The target is an Hpt (histidine phosphotransfer) domain-containing protein from Methylophaga sp.

Target sequence: MEKIMDNKMLFDKAQLLGRVDNDTVLVEQLMSLYIKQLSQMIESLKEALVLEDKRQVLSLAHKIKGSSVTICCQLISQKAAEIENHLINDNFNVAFIKDFISQIEHDARQFSSLLKDN

The binder is a nanobody, numbered sequentially along its chain.

Starting sequence: QVQLQESGGGLVQAGGSLRLSCAASGYTSYIDIMGWYRQAPGKEREFVAAIIGEDRIKYADSVKGRFTISRDNAKNTVYLQMNSLKPEDTAVYYCAAVSLFGGIHLYWGQGTQVTVSS

Predicted structure:
């Protein structure tokens, strides 16, 4: 994957605008809130993985999935769902989970680049 | 599930000051963004100021340096201190709150009239 990810899958801004009656200022506020919360959840997820705290890994993956759906970040939501489904199926492959966390971190950096007016 | 009650509007001479208050009741622990919009006759409603998450604050360019948003330590009331008021600040001021719990939920107060005379 050599090209920059299609922004539609990363963040569907038009969909989010529709949910808030086209309030563009509110959309920017929601974006900044989301990325701050996502960064905190990613760090907590890494800590939980180091401690092999399966319940906390599942809980945080579920929270990342849910908040990403709310903000219309389909790609991050799908990757968080991969971690969640892994644990629901009684698996706990640390390398698998680390790989998806890294992919979510990459997407978070790309999302952050969309916040020019901060 | 959240009710917002504004107070503090009124008539003031140009150069004067007013302090608006917005008291939130109901499920206030789920409020993620709280702030102020205004609407002048014949114009669209516009953003004024907000507290985003725990401590981030944003202002519209037209009010920066003149208006200050703050929050009561109890976290149920936000204030808008409006200094150096101009006739173009005349509007109905609306308190707004946003919750991301279970979706995106917007709550509006009834509005309070601010009139700045020359």
């Amino acid at each position: 994957m050599e090209k920059i990810m299609d922004n539609k899958m990363l963040f569907d801004k038009a969909q989010l605008l529709g949910r808030v009656d086209n309030d563009t200022v509110l959309v920017e506020q929601l974006m900044s809130l989301y990325i701050k919360q996502l960064s905190q959840m990613i760090e907590s997820l890494k800590e939980a993985l180091v401690l092999e705290d399966k319940r906390q890994v599942l809980s945080l993956a579920h929270k990342i999935k849910g908040s990403s759906v709310t903000i219309c970040c389909q790609l991050i939501s799908q990757k968080a769902a991969e971690i969640e489904n892994h644990l629901i199926n009684d698996n706990f492959n640390v390398a698998f989970i680390k790989d998806f966390i890294s992919q979510i971190e990459h997407d978070a950096r790309q999302f952050s680049s969309l916040l020019k007016d901060n | 599930q959240v009710q917002l009650q504004e107070s503090g509007g009124g008539l003031v001479q140009a150069g004067g000051s007013l302090r608006l208050s917005c008291a939130a009741s109901g499920y206030t622990s789920y409020i993620d963004i709280m702030g102020w919009y205004r609407q002048a006759p014949g114009k669209e409603r516009e953003f004024v100021a907000a507290i985003i998450g725990e401590d981030r604050i944003k202002y519209a360019d037209s009010v920066k340096g003149r208006f200050t948003i703050s929050r009561d330590n109890a976290k149920n009331t936000v204030y808008l201190q409006m200094n150096s008021l101009k006739p173009e600040d005349t509007a109905v001021y609306y308190c707004a709150a946003v919750s991301l719990f279970g979706g995106i939920h917007l709550y509006w107060g009834q509005g309070t009239q601010v009139t700045v005379s020359s």

The site is mostly helical, mixing the target's hydrophobic Val20, Val25, Leu26, Leu30 and Leu33 with polar Gln29, Ser32, Lys36 and Thr70, beside a loop bearing Asp23. Every structure and binding outcome here is computed, not measured. Each step modifies the baseline, the best design so far.

## Step 1

Problem: What do Ala50Thr and Ile52Gln in CDR2 do alongside Leu100Tyr in CDR3?

Solution: Predicted affinity decreases sharply, and no reliable pose emerges. Ile52 lies against target Gln29 and Leu33, and Leu100 against target Leu30, so more polar replacements may suit these largely hydrophobic contacts poorly. The baseline stays.

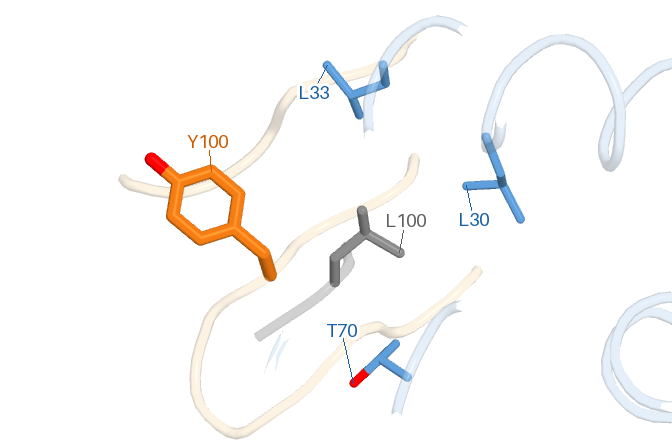
Leu100Tyr, overlaid on the baseline pose near target Leu30, Leu33 and Thr70, with the old side chain gray, the new orange and target residues blue. Each close-up shows one of several predicted models, with close polar atoms joined by dashes; only those that persist from model to model count as bonds in the text.

## Step 2

Problem: How does Gly53Met in CDR2 fare with Val98Ile in CDR3?

Solution: The pair is predicted to weaken binding greatly. Met53 adds packing against target Leu33, Lys36 and Gln37, and Ile98 retains target Leu26. However, framework Tyr37 loses its hydrogen bond to target Asp23, and binder Leu106 leaves Leu26. The added bulk may displace these anchors.

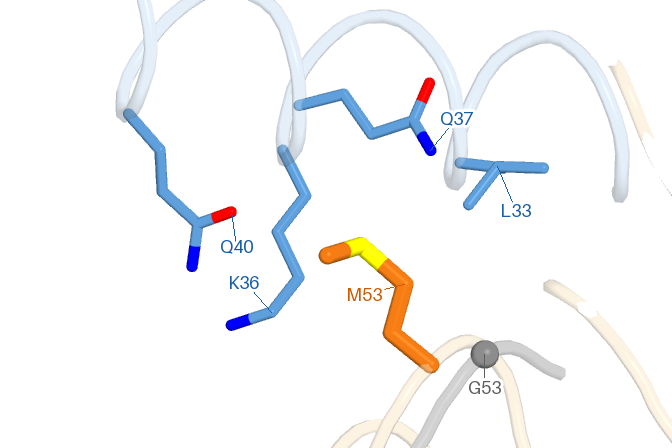
Gly53Met with target Leu33, Lys36 and Gln37.

## Step 3

Problem: What follows from Ala50Gly, Ile52His and Arg56Glu, all in CDR2?

Solution: Predicted binding is much reduced, with no dependable pose. Ala50 and Arg56 only graze the target, making the loss of Ile52's hydrophobic packing a plausible, unproven cause.

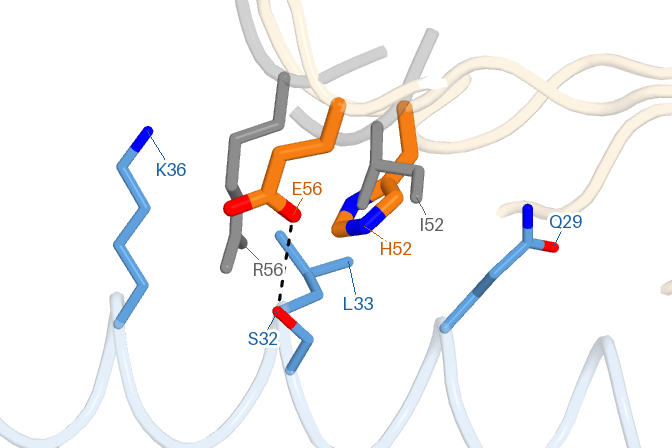
Ile52His and Arg56Glu with target Gln29, Ser32, Leu33 and Lys36.

## Step 4

Problem: What happens with Ile33Ala in CDR1, Arg56Ile and, in CDR3, Ile104Gln?

Solution: These are expected to reduce affinity substantially, and the pose becomes uncertain. Alanine may be too short to reach target Gln29, while glutamine puts an amide where Ile104 meets target Arg19, Val20 and Thr70.

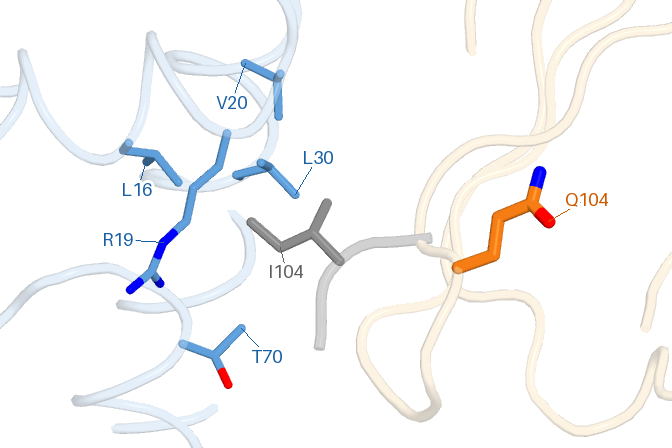
Ile104Gln, overlaid on the baseline pose near target Arg19, Val20 and Thr70.

## Step 5

Problem: How does CDR2 respond to Ile52Ser, Gly53Phe and Lys58Tyr?

Solution: Predicted affinity decreases steeply, without a trustworthy pose. Serine offers little to cover target Leu33, and two aromatic rings arrive where contact was marginal. Either could contribute.

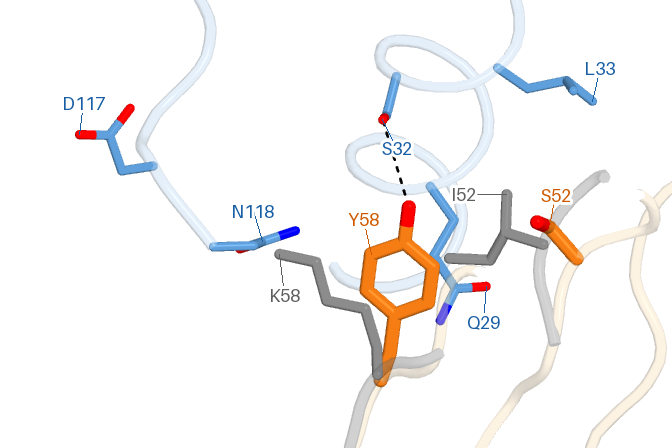
Lys58Tyr and Ile52Ser with target Gln29, Leu33 and Asp117.

## Step 6

Problem: What is the effect of Lys58Arg with Ile104Trp?

Solution: Predicted binding is greatly reduced, and placement is unresolved. Arginine preserves the charge at a peripheral position, so the likelier cause is tryptophan crowding Ile104's place beside target Val20 and Thr70.

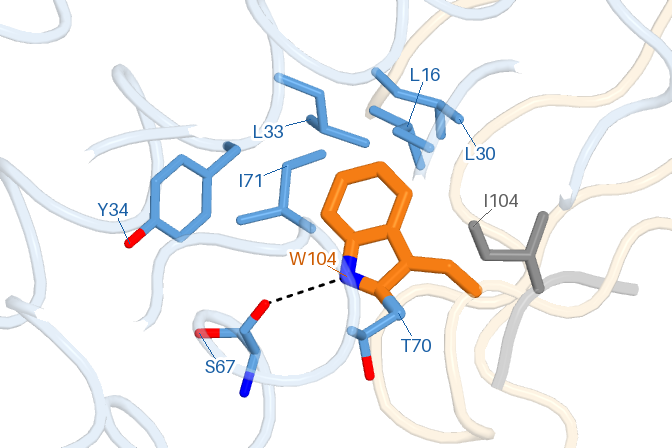
Ile104Trp with target Leu16, Leu30 and Thr70.

## Step 7

Problem: Where do Ile33Phe, Leu100Gln and the CDR3 substitution Gly103Phe lead?

Solution: The trio is predicted to weaken binding severely, leaving no reliable pose. Glutamine is a polar partner for target Leu30, and the rings may not fit beside target Gln29 and Thr70.

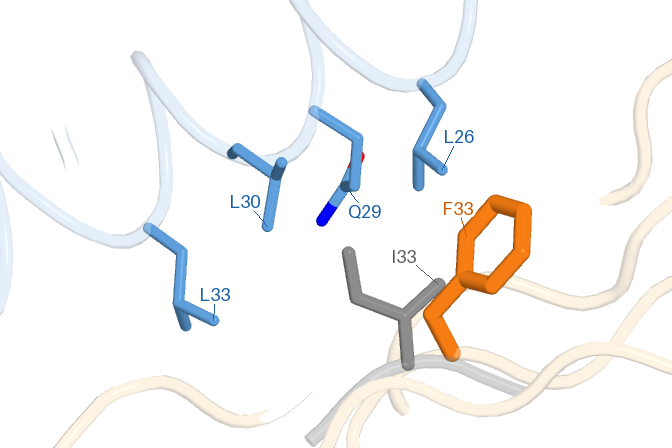
Ile33Phe with target Leu26, Gln29, Leu30 and Leu33.

## Step 8

Problem: How does CDR3 respond to Ser99Thr, Leu100Val and Leu106Arg?

Solution: Predicted affinity increases, and all three enter the baseline. Where Leu106 rested on target Leu26, Arg106 forms a salt bridge with target Asp23 and a hydrogen bond to the target's Val20 backbone. This charge pairing plausibly drives the gain, though it is not tested alone. Val100 touches the target more lightly than leucine, position 99 still makes no lasting contact, and Ile104 leaves target Arg19.

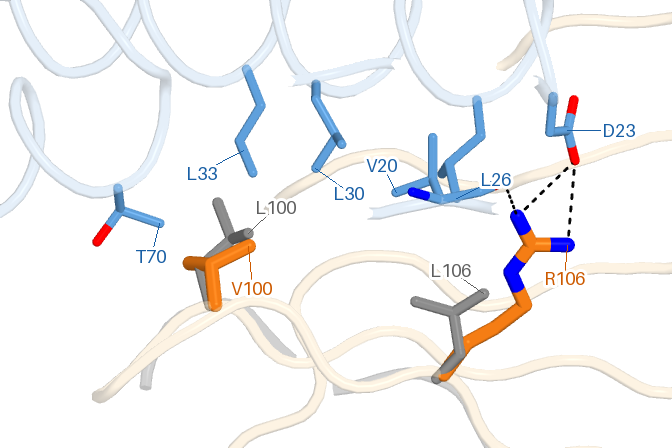
Leu106Arg and Leu100Val with target Val20, Asp23, Leu26 and Leu30.

## Step 9

Problem: What do Ala50Pro, Gly53Phe and Lys58Ser do together?

Solution: They are expected to reduce affinity. Phe53 settles on target Leu33 while Ile52 loses it, suggesting that the ring displaces an existing contact. Pro50, like alanine, only brushes target Gln29, and Ser58 finds no steady partner. The baseline stays.

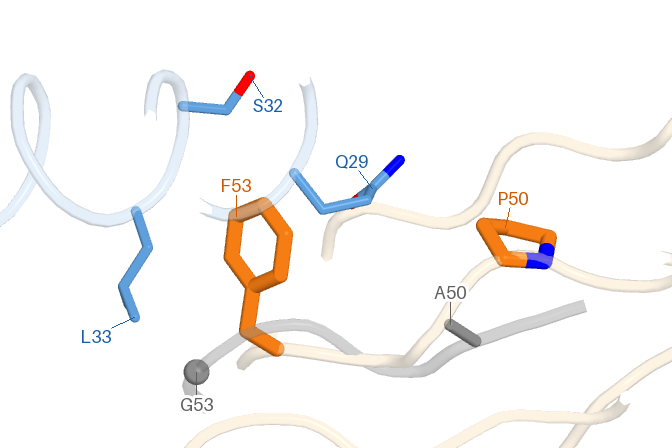
Gly53Phe and Ala50Pro with target Gln29, Ser32 and Leu33.

## Step 10

Problem: What comes of Ala50Thr, Ile52Phe and Ile104Leu?

Solution: Predicted binding is sharply reduced. Thr50 gains packing on target Gln29, but Phe52 trades Gln29 for target Ser32. Leu104 keeps target Leu30 but loses Thr70, and binder Asp55 loses its salt bridge to target Lys36. Shape appears to matter even among hydrophobic side chains.

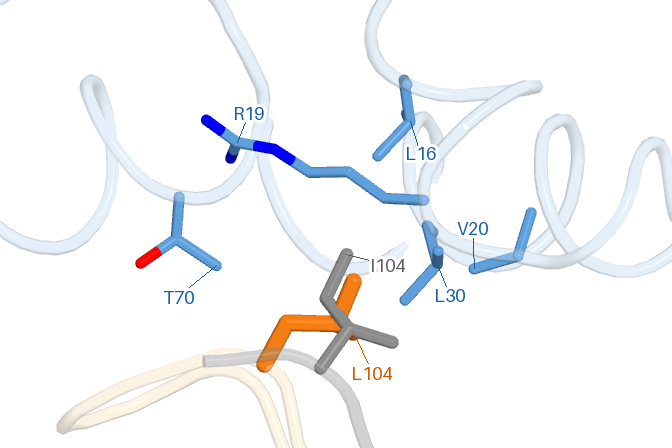
Ile104Leu with target Val20, Leu30 and Thr70.

## Step 11

Problem: How do Ala50Pro, Ile52Met and Val100Ile fare?

Solution: Predicted affinity decreases greatly. Although Pro50 presses on target Gln29, flexible Met52 holds neither Gln29 nor Leu33. Ile100 touches as lightly as valine, and Ile104 loses target Leu30. The lost packing probably outweighs the gain.

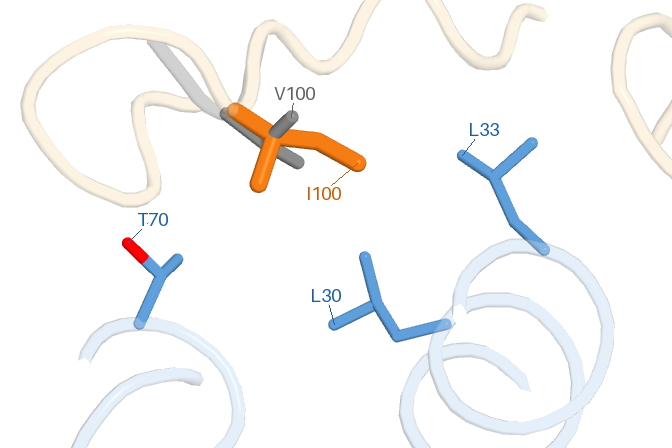
Val100Ile with target Leu30, Leu33 and Thr70.

## Step 12

Problem: What results from Ile33Met, Val98Ile and Val100Ala?

Solution: Binding is predicted to weaken considerably, with no dependable pose. All three stay nonpolar but reshape the surface facing target Leu26, Gln29 and Leu30, perhaps spoiling a close fit.

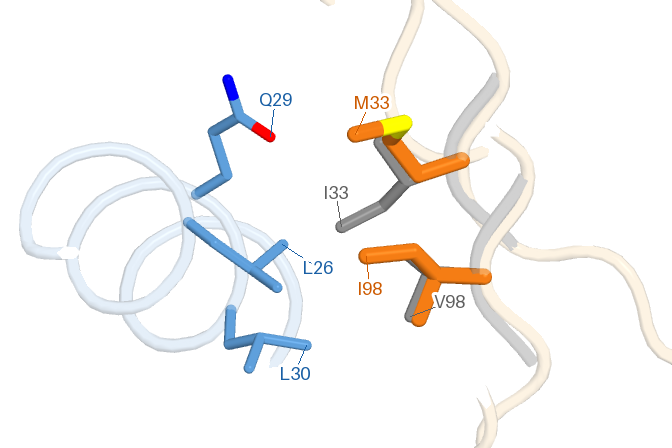
Ile33Met and Val98Ile, overlaid on the baseline pose near target Leu26, Gln29 and Leu30.

## Step 13

Problem: What happens when Ile33Leu joins Val100Asn?

Solution: A large decrease in affinity is predicted, and the pose is uncertain. Leucine changes the branching against target Gln29 and Leu30, while asparagine brings polarity beside the target's leucines. Their effects cannot be separated.

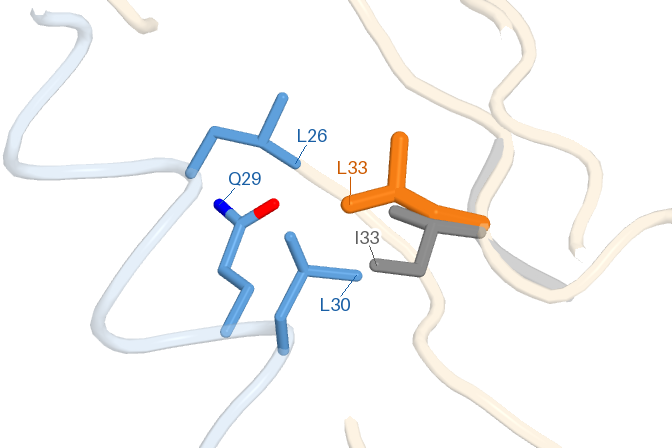
Ile33Leu, overlaid on the baseline pose near target Leu26, Gln29 and Leu30.

## Step 14

Problem: What follows from Asp32Ser in CDR1 with Ile52Phe and Arg106His?

Solution: Predicted binding is much reduced, without a credible pose. Histidine, shorter and mostly neutral, is unlikely to preserve the salt bridge to target Asp23. The other substitutions alter two side chains resting on target Leu33.

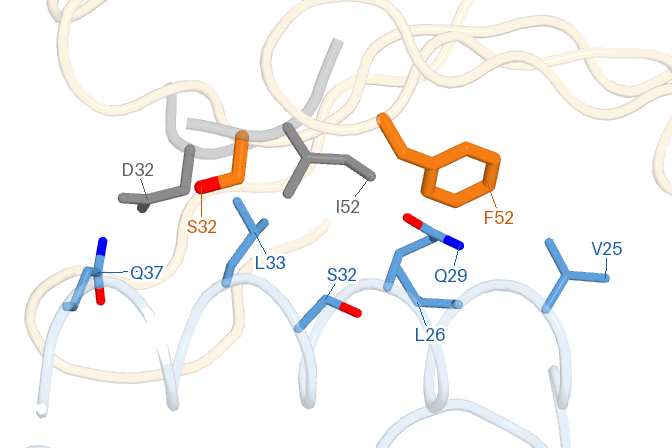
Ile52Phe and Asp32Ser with target Gln29, Ser32 and Leu33.

## Step 15

Problem: How does CDR1 respond to Asp32Tyr and Ile33Tyr?

Solution: The pair is expected to reduce affinity greatly. The nanobody adopts a different pose, with both rings on target Leu26 and Tyr32 hydrogen-bonded to target Gln29. The former contacts with target Leu33 and Leu30 disappear, suggesting that the original arrangement cannot accommodate both rings.

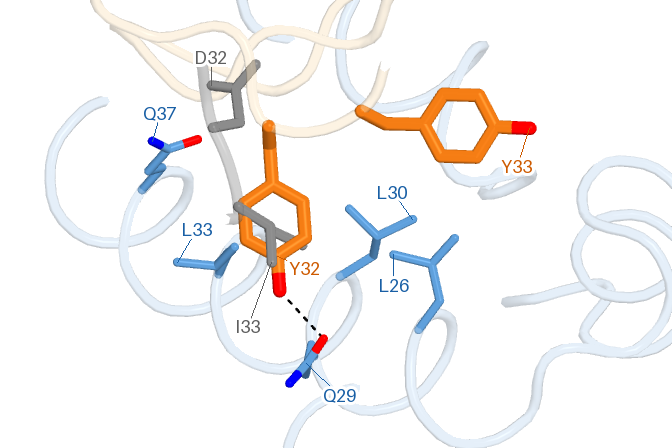
Asp32Tyr and Ile33Tyr with target Leu26, Gln29, Leu30 and Leu33.

## Step 16

Problem: What does Lys58Asp do with Phe101Ala in CDR3?

Solution: Predicted binding is improved, and both enter the baseline. Lys58 had no steady partner, whereas Asp58 hydrogen-bonds to target Gln29, whose amide suits a carboxylate. Arg106 gains packing on target Leu26, while binder Ile33 loses target Gln29 and Leu30. Position 101 makes no lasting contact either way, but an indirect contribution remains possible.

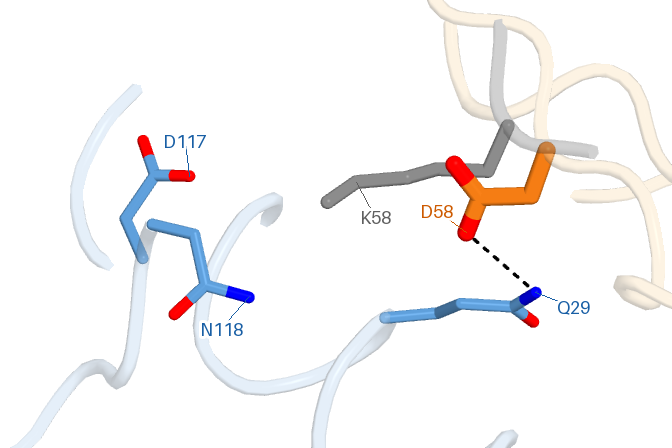
Lys58Asp with target Gln29, Asp117 and Asn118.

## What the predictions favor

The best design carries Lys58Asp, Ser99Thr, Leu100Val, Phe101Ala and Leu106Arg. Its modelled interface is confident, and its predicted binding is far better than the starting design's.

Final sequence: QVQLQESGGGLVQAGGSLRLSCAASGYTSYIDIMGWYRQAPGKEREFVAAIIGEDRIDYADSVKGRFTISRDNAKNTVYLQMNSLKPEDTAVYYCAAVTVAGGIHRYWGQGTQVTVSS

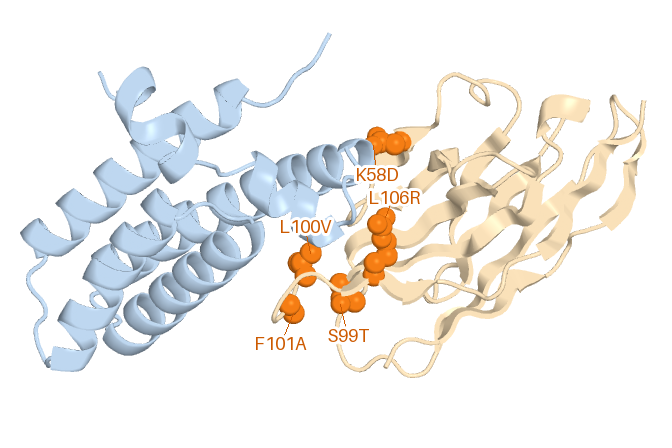
The final complex, with the target pale blue, the binder pale orange and substituted side chains as orange spheres.

The predictions favor compact, branched hydrophobic side chains along the target helix: Ile52 on Gln29 and Leu33, Val98 on Leu26, Val100 on Leu33, and Ile104 on Leu30 and Thr70. Binder Phe47 covers target Val25, and binder Asp32 rests on target Leu33.

Around this center, they favor matched polar partners: Arg106 and Tyr37 for target Asp23, Asp55 for target Lys36, Arg56 for target Ser32, and Asp58 for target Gln29.

They disfavor polar or aromatic replacements at binder positions 52, 100 and 104, and bulk at 53. Every variant replacing Ile33, Ile52, Val98 or Ile104 has lower predicted affinity, even with similar side chains, although each also carries other substitutions.